# Reviewing a nanobody against a bacterial cold-shock domain

A tryptophan stands out on the β-sheet of the target, a bacterial cold-shock domain (CSD) protein, amid a patch of aromatic rings bordered by basic side chains. All structures and binding outcomes here are computed, not measured.

Target sequence: MSRHQGKVRWFNEIKGYGFIEDQNGGDVFVHASQIIIHGYKKLSQGETVYFDLKEGAKGPVAFNVDQIPENSALVENILFQSTQSSIA

Starting nanobody: QVQLVESGGGVVQPGRSLRLSCAASGSTSNIRAMGWYRQAPGKQRELVASINLIIDLINYADSVKGRFTISRDNSKNTMYLQMNSLKPEDTAVYYCYADAPKDPYDRGSPPYTYWGQGTQVTVSS

A model of the two together, with the target as the first chain:
């Protein structure tokens, strides 16, 4: 899984950009154009987000930023594992 | 420290054009975004156009799309706003701004916004 996890340091809704602190450290630039949010292109300070990381000329940049984890693949993996369990 | 000096405002008739300039000086290497706000009497200051310098993205307010063009001359540290097809509702004080990290050694720190002094644009017959 190439997705990164981090917390929003700050985001300015009017100017349309901010920074995320990656879970493994480091500040990652985010622009509103990369936010996958149903309804709004904004992020709140302290919010957990999931994203693709690419190195840009002026430092790391977040892409495909989502507030919702990719839980369908994780849920399917859990279901596969749980079908091997038990007896009851 | 960043200093911003605007010029180019004035009084024009509807349908005419003006070009605003914003000359930047000082510690300009850390600037993350630049652009223009405007404020009409009795209204809140609103973003008109911006250039994000991290991803080289230009954005415009819907009210000016197709009429205004923002640009930069890197060799002179100068930003421009070409304002075509001006309307009375464009009447405002126009301010250039520049965002830099509040802490220049913390790439992701919250912004400090530098402002120019403002230049009046009046569109009236």
């Amino acid at each position: 899984m190439s997705r990164h996890q981090g917390k929003v340091r700050w985001f300015n809704e009017i100017k349309g950009y901010g920074f995320i602190e990656d879970q493994n450290g480091g500040d990652v630039f985010v622009h509103a154009s990369q936010i996958i949010i149903h309804g709004y292109k904004k992020l709140s300070q302290g919010e957990t987000v999931y994203f693709d990381l690419k190195e840009g000329a002026k430092g790391p940049v977040a892409f495909n930023v989502d507030q919702i984890p990719e839980n369908s693949a994780l849920v399917e993996n859990i279901l596969f594992q749980s079908t091997q369990s038990s007896i009851a | 420290q960043v200093q911003l000096v605007e010029s180019g405002g004035g009084v024009v008739q509807p349908g005419r054009s003006l070009r605003l300039s914003c000359a930047a000086s000082g510690s300009t290497s850390n600037i993350r975004a630049m652009g223009w706000y405007r404020q009409a009497p009795g209204k809140q200051r609103e973003l008109v156009a911006s250039i994000n310098l991290i991803i080289d993205l230009i954005n415009y307010a819907d009210s000016v799309k197709g009429r205004f063009t923002i640009s930069r001359d890197n060799s002179k540290n100068t930003m421009y706003l070409q304002m075509n097809s001006l309307k009375p509702e464009d009447t405002a004080v126009y301010y250039c701004y520049a965002d830099a990290p509040k802490d220049p050694y913390d790439r992701g720190s919250p912004p400090y916004t530098y402002w120019g002094q403002g230049t009046q644009v009046t569109v009236s017959s």

In the starting model, the binder's CDR3 loop lies against that tryptophan, Trp10, and forms salt bridges with target Arg9 and Lys15. CDR2 covers target Phe29 and His31, while CDR1 reaches target Trp10 and Phe19. Each variant mutates the template, meaning the best binder so far.

## 1. Leu57Asp + Arg107Asn + Gly108Ala

For Leu57Asp + Arg107Asn + Gly108Ala, the model expects binding to fall sharply. Binder Arg107 hydrogen-bonds to the target backbone at Asp27, Lys58 and Pro60, and the shorter asparagine loses those bonds. Ala108 rests against target Arg9, whose salt bridge to binder Asp106 disappears, while Asp57 still meets target His31. The CDR3 changes look responsible, though no mutation is isolated.

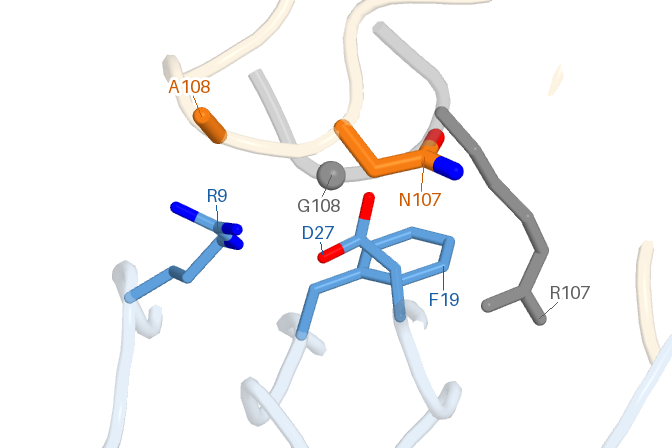
Arg107Asn and Gly108Ala near target Arg9, Phe19 and Asp27, with the old binder laid onto the new pose, old side chains gray, new ones orange and target residues blue. In every panel, a dashed line is a polar contact in that particular model; the discussion ignores those that don't recur across predictions.

## 2. Ile55Ser + Arg107Gln

The Ile55Ser + Arg107Gln variant is predicted to bind far less avidly than the template. No reliable pose emerges. The mutations remove both a hydrophobic cover for target Phe29, His31 and Val61 and the arginine that reaches the target backbone, and either loss could matter.

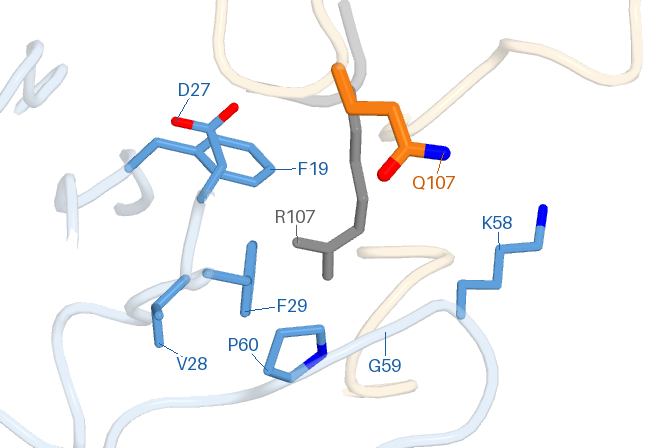
Arg107Gln with target Phe19, Asp27, Lys58 and Pro60.

## 3. Gly108Asp

Gly108Asp comes next, and predicted binding worsens greatly. The template's glycine makes backbone hydrogen bonds to target Arg9 and Trp10, but the variant cannot be placed with confidence. This CDR3 turn may depend on glycine's flexibility, and an acid near target Asp27 could add repulsion.

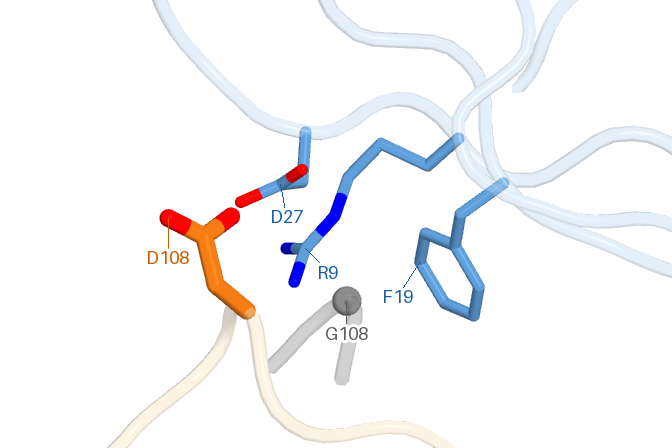
Gly108Asp laid onto the earlier pose, beside target Arg9, Phe19 and Asp27.

## 4. Asn52Phe

Introducing Asn52Phe is predicted to leave binding about the same. In CDR2, the asparagine touches target Phe29, and the ring also reaches Tyr17 and His31. Losses elsewhere, including binder Ile55's contact with target His31, may offset that gain. The starting design remains the template.

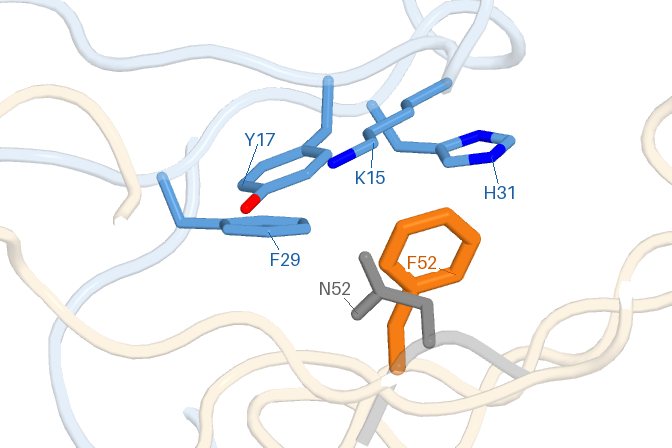
Asn52Phe among target Tyr17, Phe29 and His31.

## 5. Ile54Tyr + Thr113Asp

For Ile54Tyr + Thr113Asp, the model expects binding to rise. Where isoleucine meets only target Phe29, the larger tyrosine also spreads over Phe19, Lys58 and Gly59. In CDR3, Asp113 turns a hydrogen bond with target Lys15 into a salt bridge. Aromatic packing and charge pairing both plausibly help, and both mutations enter the template.

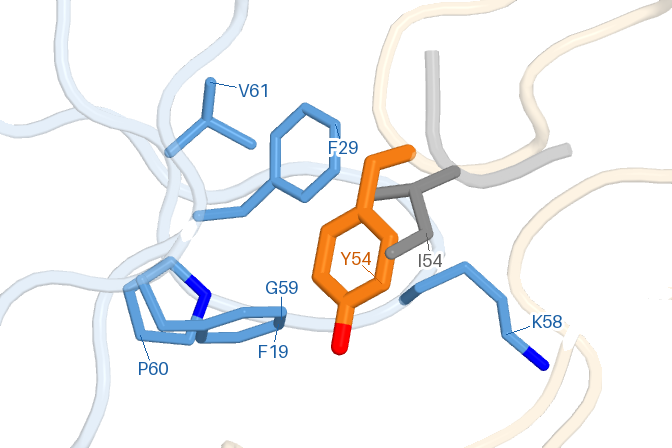
Ile54Tyr with target Phe19, Phe29, Lys58 and Gly59.

## 6. Ala33Val

The Ala33Val variant is expected to bind more avidly than the template. This CDR1 alanine has no lasting target contact, whereas valine grazes target Tyr17. It may fill a small gap or steady the loop, although so light a contact hardly explains the gain. Val33 is carried forward.

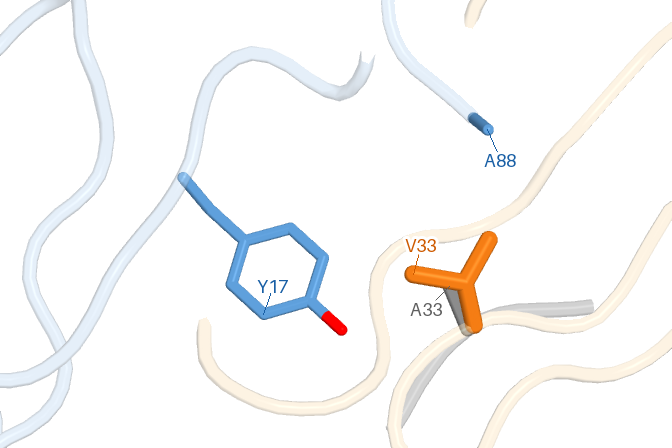
Ala33Val beside target Tyr17 and Ala88.

## 7. Asn52Phe

Asn52Phe returns on the updated template, and predicted binding holds. The ring converts glancing contacts with target Tyr17, Phe29 and His31 into fuller packing. Extra contact here again brings no clear benefit, so the mutation is not kept.

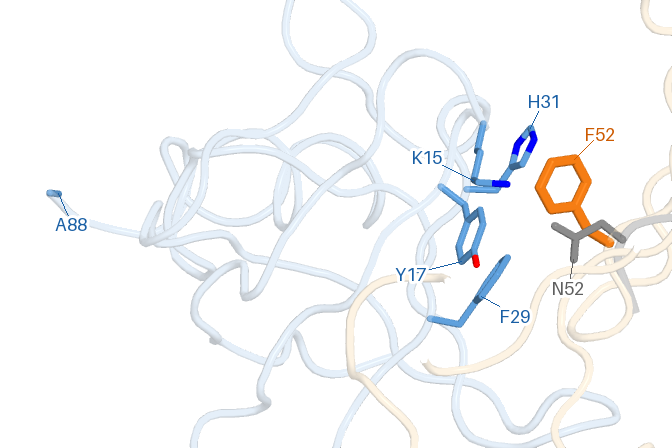
Asn52Phe with target Lys15, Tyr17, Phe29 and His31.

## 8. Asn52Lys + Gly108Gln + Pro110Tyr

Introducing Asn52Lys + Gly108Gln + Pro110Tyr is predicted to lower binding severely, and leaves no trustworthy pose. In the template, Gly108 and Pro110 both engage target Trp10, while Asn52 skims the aromatic patch. Variant 3 makes the lost glycine a suspect, without clearing the other mutations.

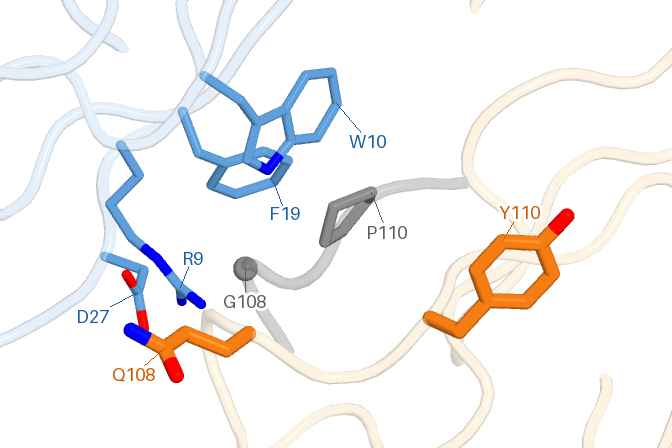
Gly108Gln and Pro110Tyr laid onto the earlier pose, near target Arg9, Trp10 and Asp27.

## 9. Ile31Glu + Leu57Asn

For Ile31Glu + Leu57Asn, the model expects binding to hold. Binder residue 31 bonds to target Lys58 through its backbone, which glutamate does too. Asn57 gives up the leucine's contact with target His31, suggesting that this contact is dispensable. The template is unchanged.

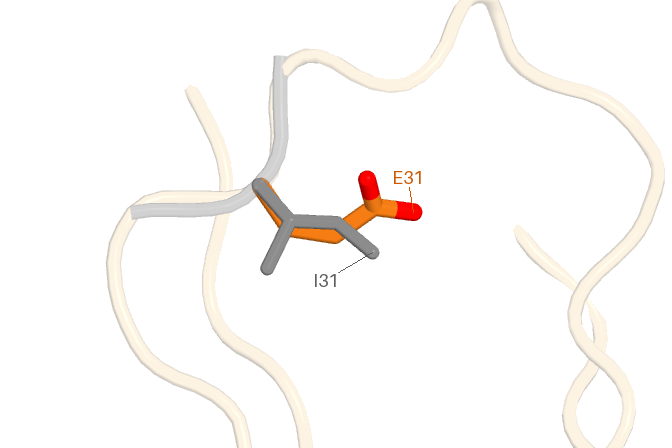
Ile31Glu, with no target residue close enough to be drawn.

## 10. Ile31Asp + Asp99Tyr + Pro110Phe

The Ile31Asp + Asp99Tyr + Pro110Phe variant is predicted to bind much more weakly than the template. Its pose is too uncertain to interpret. Tyrosine cannot reproduce binder Asp99's salt bridge to target Lys15, a plausible cost, but the mutations beside target Lys58 and Trp10 may contribute.

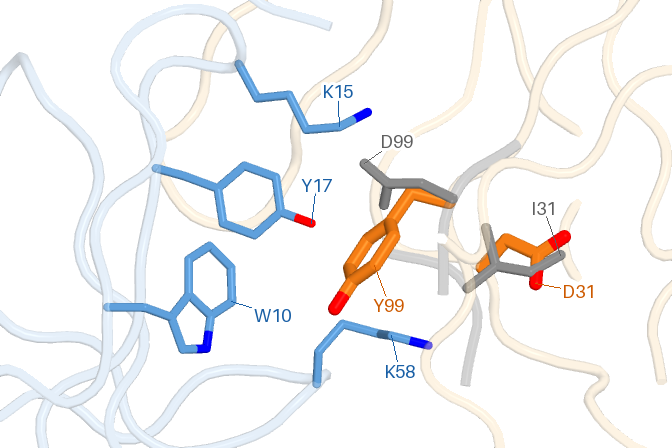
Asp99Tyr and Ile31Asp laid onto the earlier pose, with target Lys15, Tyr17 and Lys58.

## 11. Asn30Asp + Leu53Ser + Ser109Ile

With Asn30Asp + Leu53Ser + Ser109Ile, computed binding worsens greatly. Asp30 loses a faint contact with target Lys58, Ser53 still lies against that lysine, and Ile109 only brushes target Trp10. These small shifts explain little. Hydrogen bonds from binder Ile31 to target Lys58 and from binder Arg32 to target Tyr17 also vanish, hinting that CDR1 is disturbed.

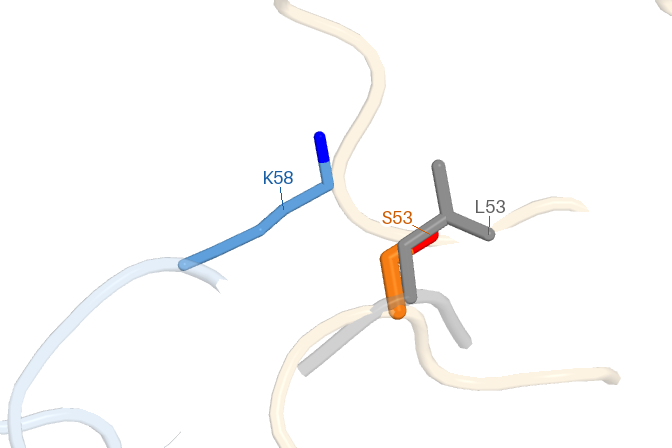
Leu53Ser beside target Lys58.

## 12. Arg32Thr + Asp99Asn + Ser109Asn

Introducing Arg32Thr + Asp99Asn + Ser109Asn is expected to lower binding steeply. Asn99 keeps the hydrogen bond to target Tyr17 but, being neutral, loses the salt bridge to target Lys15. Thr32 lacks the arginine's hydrogen bond to that tyrosine, and Asn109 makes no stable contact. Binder Asp106 also loses its bridge to target Arg9, so weaker charge pairing is a reasonable explanation.

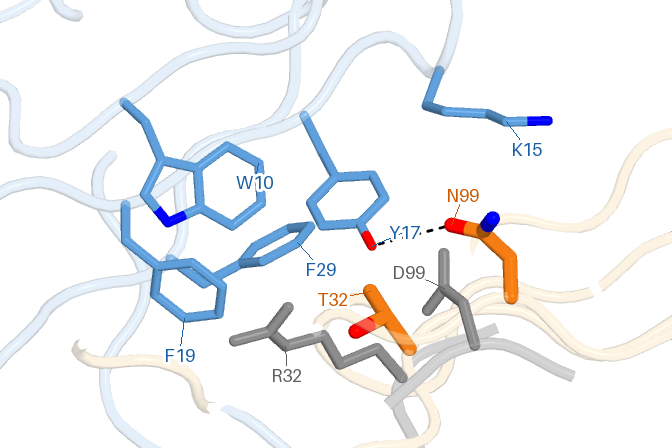
Arg32Thr and Asp99Asn with target Lys15, Tyr17, Phe19 and Phe29.

## 13. Ile55Phe + Gly108Leu + Asp113Ala

For Ile55Phe + Gly108Leu + Asp113Ala, the model expects a large fall in binding and finds no dependable pose. The variant enlarges the side chain facing target Phe29 and His31, replaces the glycine at target Trp10 and removes an acid paired with target Lys15. Their effects cannot be separated.

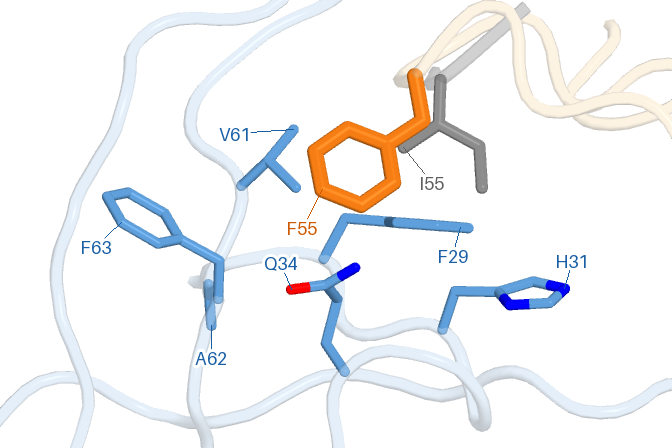
Ile55Phe near target Phe29, His31, Val61 and Phe63.

## 14. Ser50Val + Ser109Lys

The Ser50Val + Ser109Lys variant is expected to bind less avidly than the template. Binder position 50 has no persistent target contact either way, and Lys109, like the serine, only skims target Arg9 and Trp10. The contacts leave the drop unexplained, though altered loop shape or positive charge near that arginine could contribute.

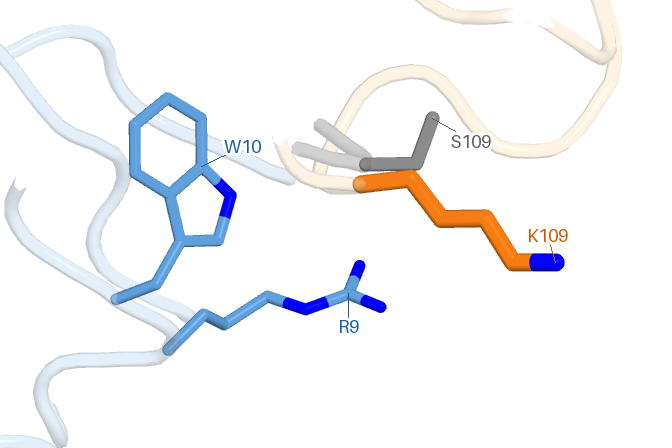
Ser109Lys beside target Arg9 and Trp10.

## 15. Leu57Lys

Leu57Lys is tested alone, and modelled binding holds. Lysine lies against target His31 as leucine does, presumably using its hydrocarbon stem. This CDR2 position appears tolerant, and the template keeps leucine.

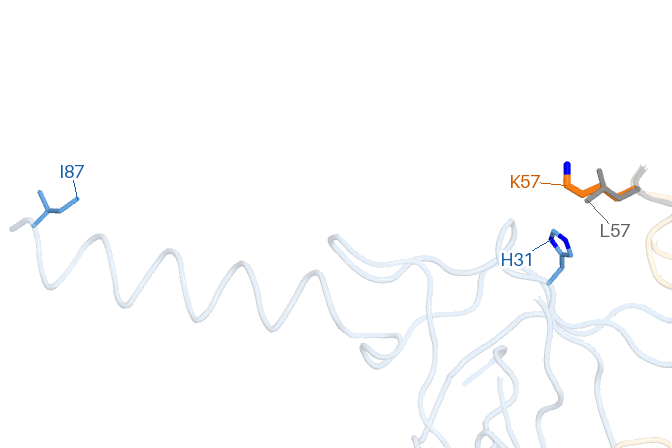
Leu57Lys with target His31 and Ile87.

## 16. Ile31Leu + Leu53Tyr + Gly108Phe

Introducing Ile31Leu + Leu53Tyr + Gly108Phe is predicted to lower binding. Leu31 preserves the backbone bond to target Lys58, but Tyr53 touches that lysine more lightly than leucine does. Phe108 keeps the bond to target Trp10 and adds packing against Phe19 and Asp27. A side chain can therefore fit at binder position 108, perhaps at the price of loop strain.

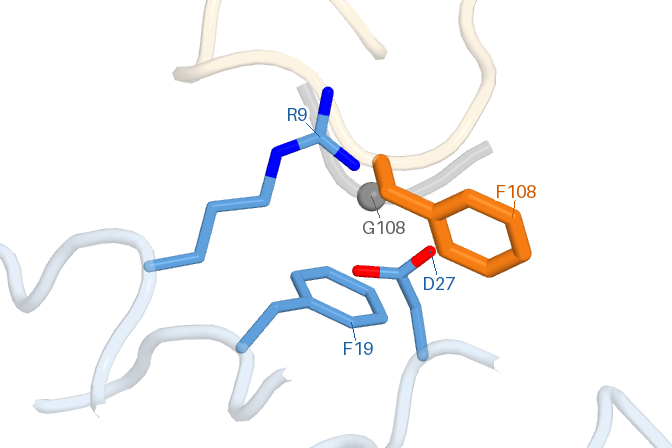
Gly108Phe with target Arg9, Phe19 and Asp27.

## 17. Arg32Asn + Asn52Thr + Pro110Glu

For Arg32Asn + Asn52Thr + Pro110Glu, the model expects binding to rise. Asn32 retains the hydrogen bond to target Tyr17, Thr52 settles more fully on target Phe29, and Glu110 takes over the proline's contact with target Trp10. Binder Tyr54 gains a backbone bond to target Ala57 and, with Ile55, reaches target Val61. A more negative binder may suit this site's basic rim, but the credit cannot be divided. All three mutations join the template.

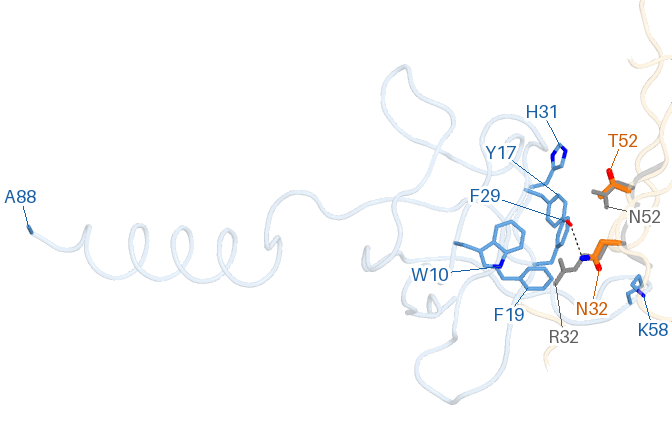
Arg32Asn and Asn52Thr with target Tyr17, Phe19, Phe29 and His31.

## 18. Tyr54Arg

The Tyr54Arg variant is predicted to bind less avidly than the template. Arginine still meets target Phe19, Phe29 and Lys58, even bonding to the lysine's backbone, but loses the target contacts at Ala57, Gly59 and Val61. A neutral ring probably suits this surface better than a flexible cation.

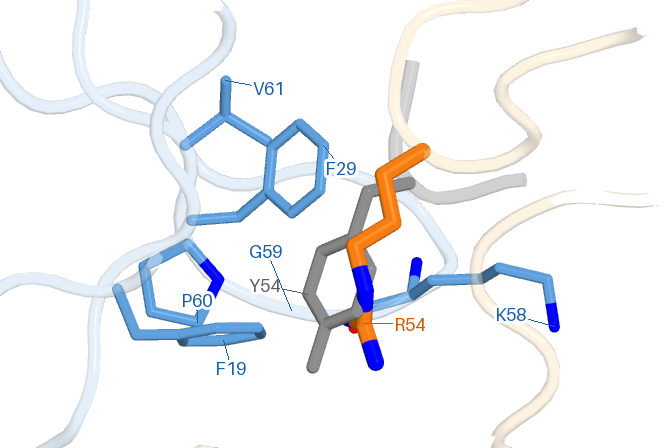
Tyr54Arg among target Phe19, Phe29, Lys58 and Val61.

## 19. Leu53Thr + Leu57Val

With Leu53Thr + Leu57Val, predicted binding worsens. The shorter Thr53 only grazes target Ala57 and Lys58, while Val57 stays on target His31. Binder Ile55 slips from target Phe29 and His31 to Phe63. Given the earlier tolerance at position 57, losing Leu53 is the likelier cause, though it is not tested alone.

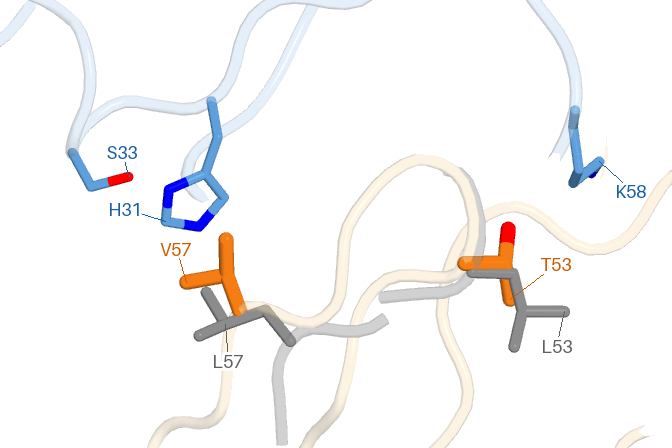
Leu53Thr and Leu57Val with target His31, Ser33 and Lys58.

## What the predictions favor

The best design is variant 17, which carries Arg32Asn + Ala33Val + Asn52Thr + Ile54Tyr + Pro110Glu + Thr113Asp. It has a confidently modelled interface and is predicted to bind far better than the starting nanobody.

Final nanobody: QVQLVESGGGVVQPGRSLRLSCAASGSTSNINVMGWYRQAPGKQRELVASITLYIDLINYADSVKGRFTISRDNSKNTMYLQMNSLKPEDTAVYYCYADAPKDPYDRGSEPYDYWGQGTQVTVSS

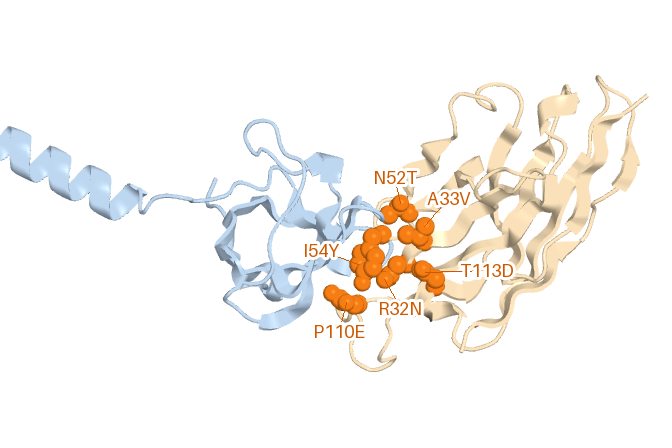
The final complex, with the target pale blue, the binder pale orange and side chains that differ from the start as orange spheres.

The predictions favor a hydrophobic cover for the target's aromatic face: binder Tyr54 across target Phe19, Phe29 and Val61, flanked by aliphatic Leu53 and Ile55. Compact binder residues complete it, with Asn32 and Val33 at target Tyr17 and Thr52 at target Phe29.

Around the rim they favor acids, with binder Asp99 and Asp113 paired to target Lys15, and binder Asp106 to target Arg9. At target Trp10, they favor a CDR3 turn containing Gly108, Glu110 and Pro111, with Arg107 reaching the target backbone.

They disfavor arginine at binder position 54. Every variant replacing Gly108 also fares worse, as does every one replacing Leu53, Ile55, Asp99, Arg107 or Ser109, although of these only the glycine is tested alone. Binder positions 31 and 57 accept polar side chains, while phenylalanine at 52 adds contact without improving predicted binding.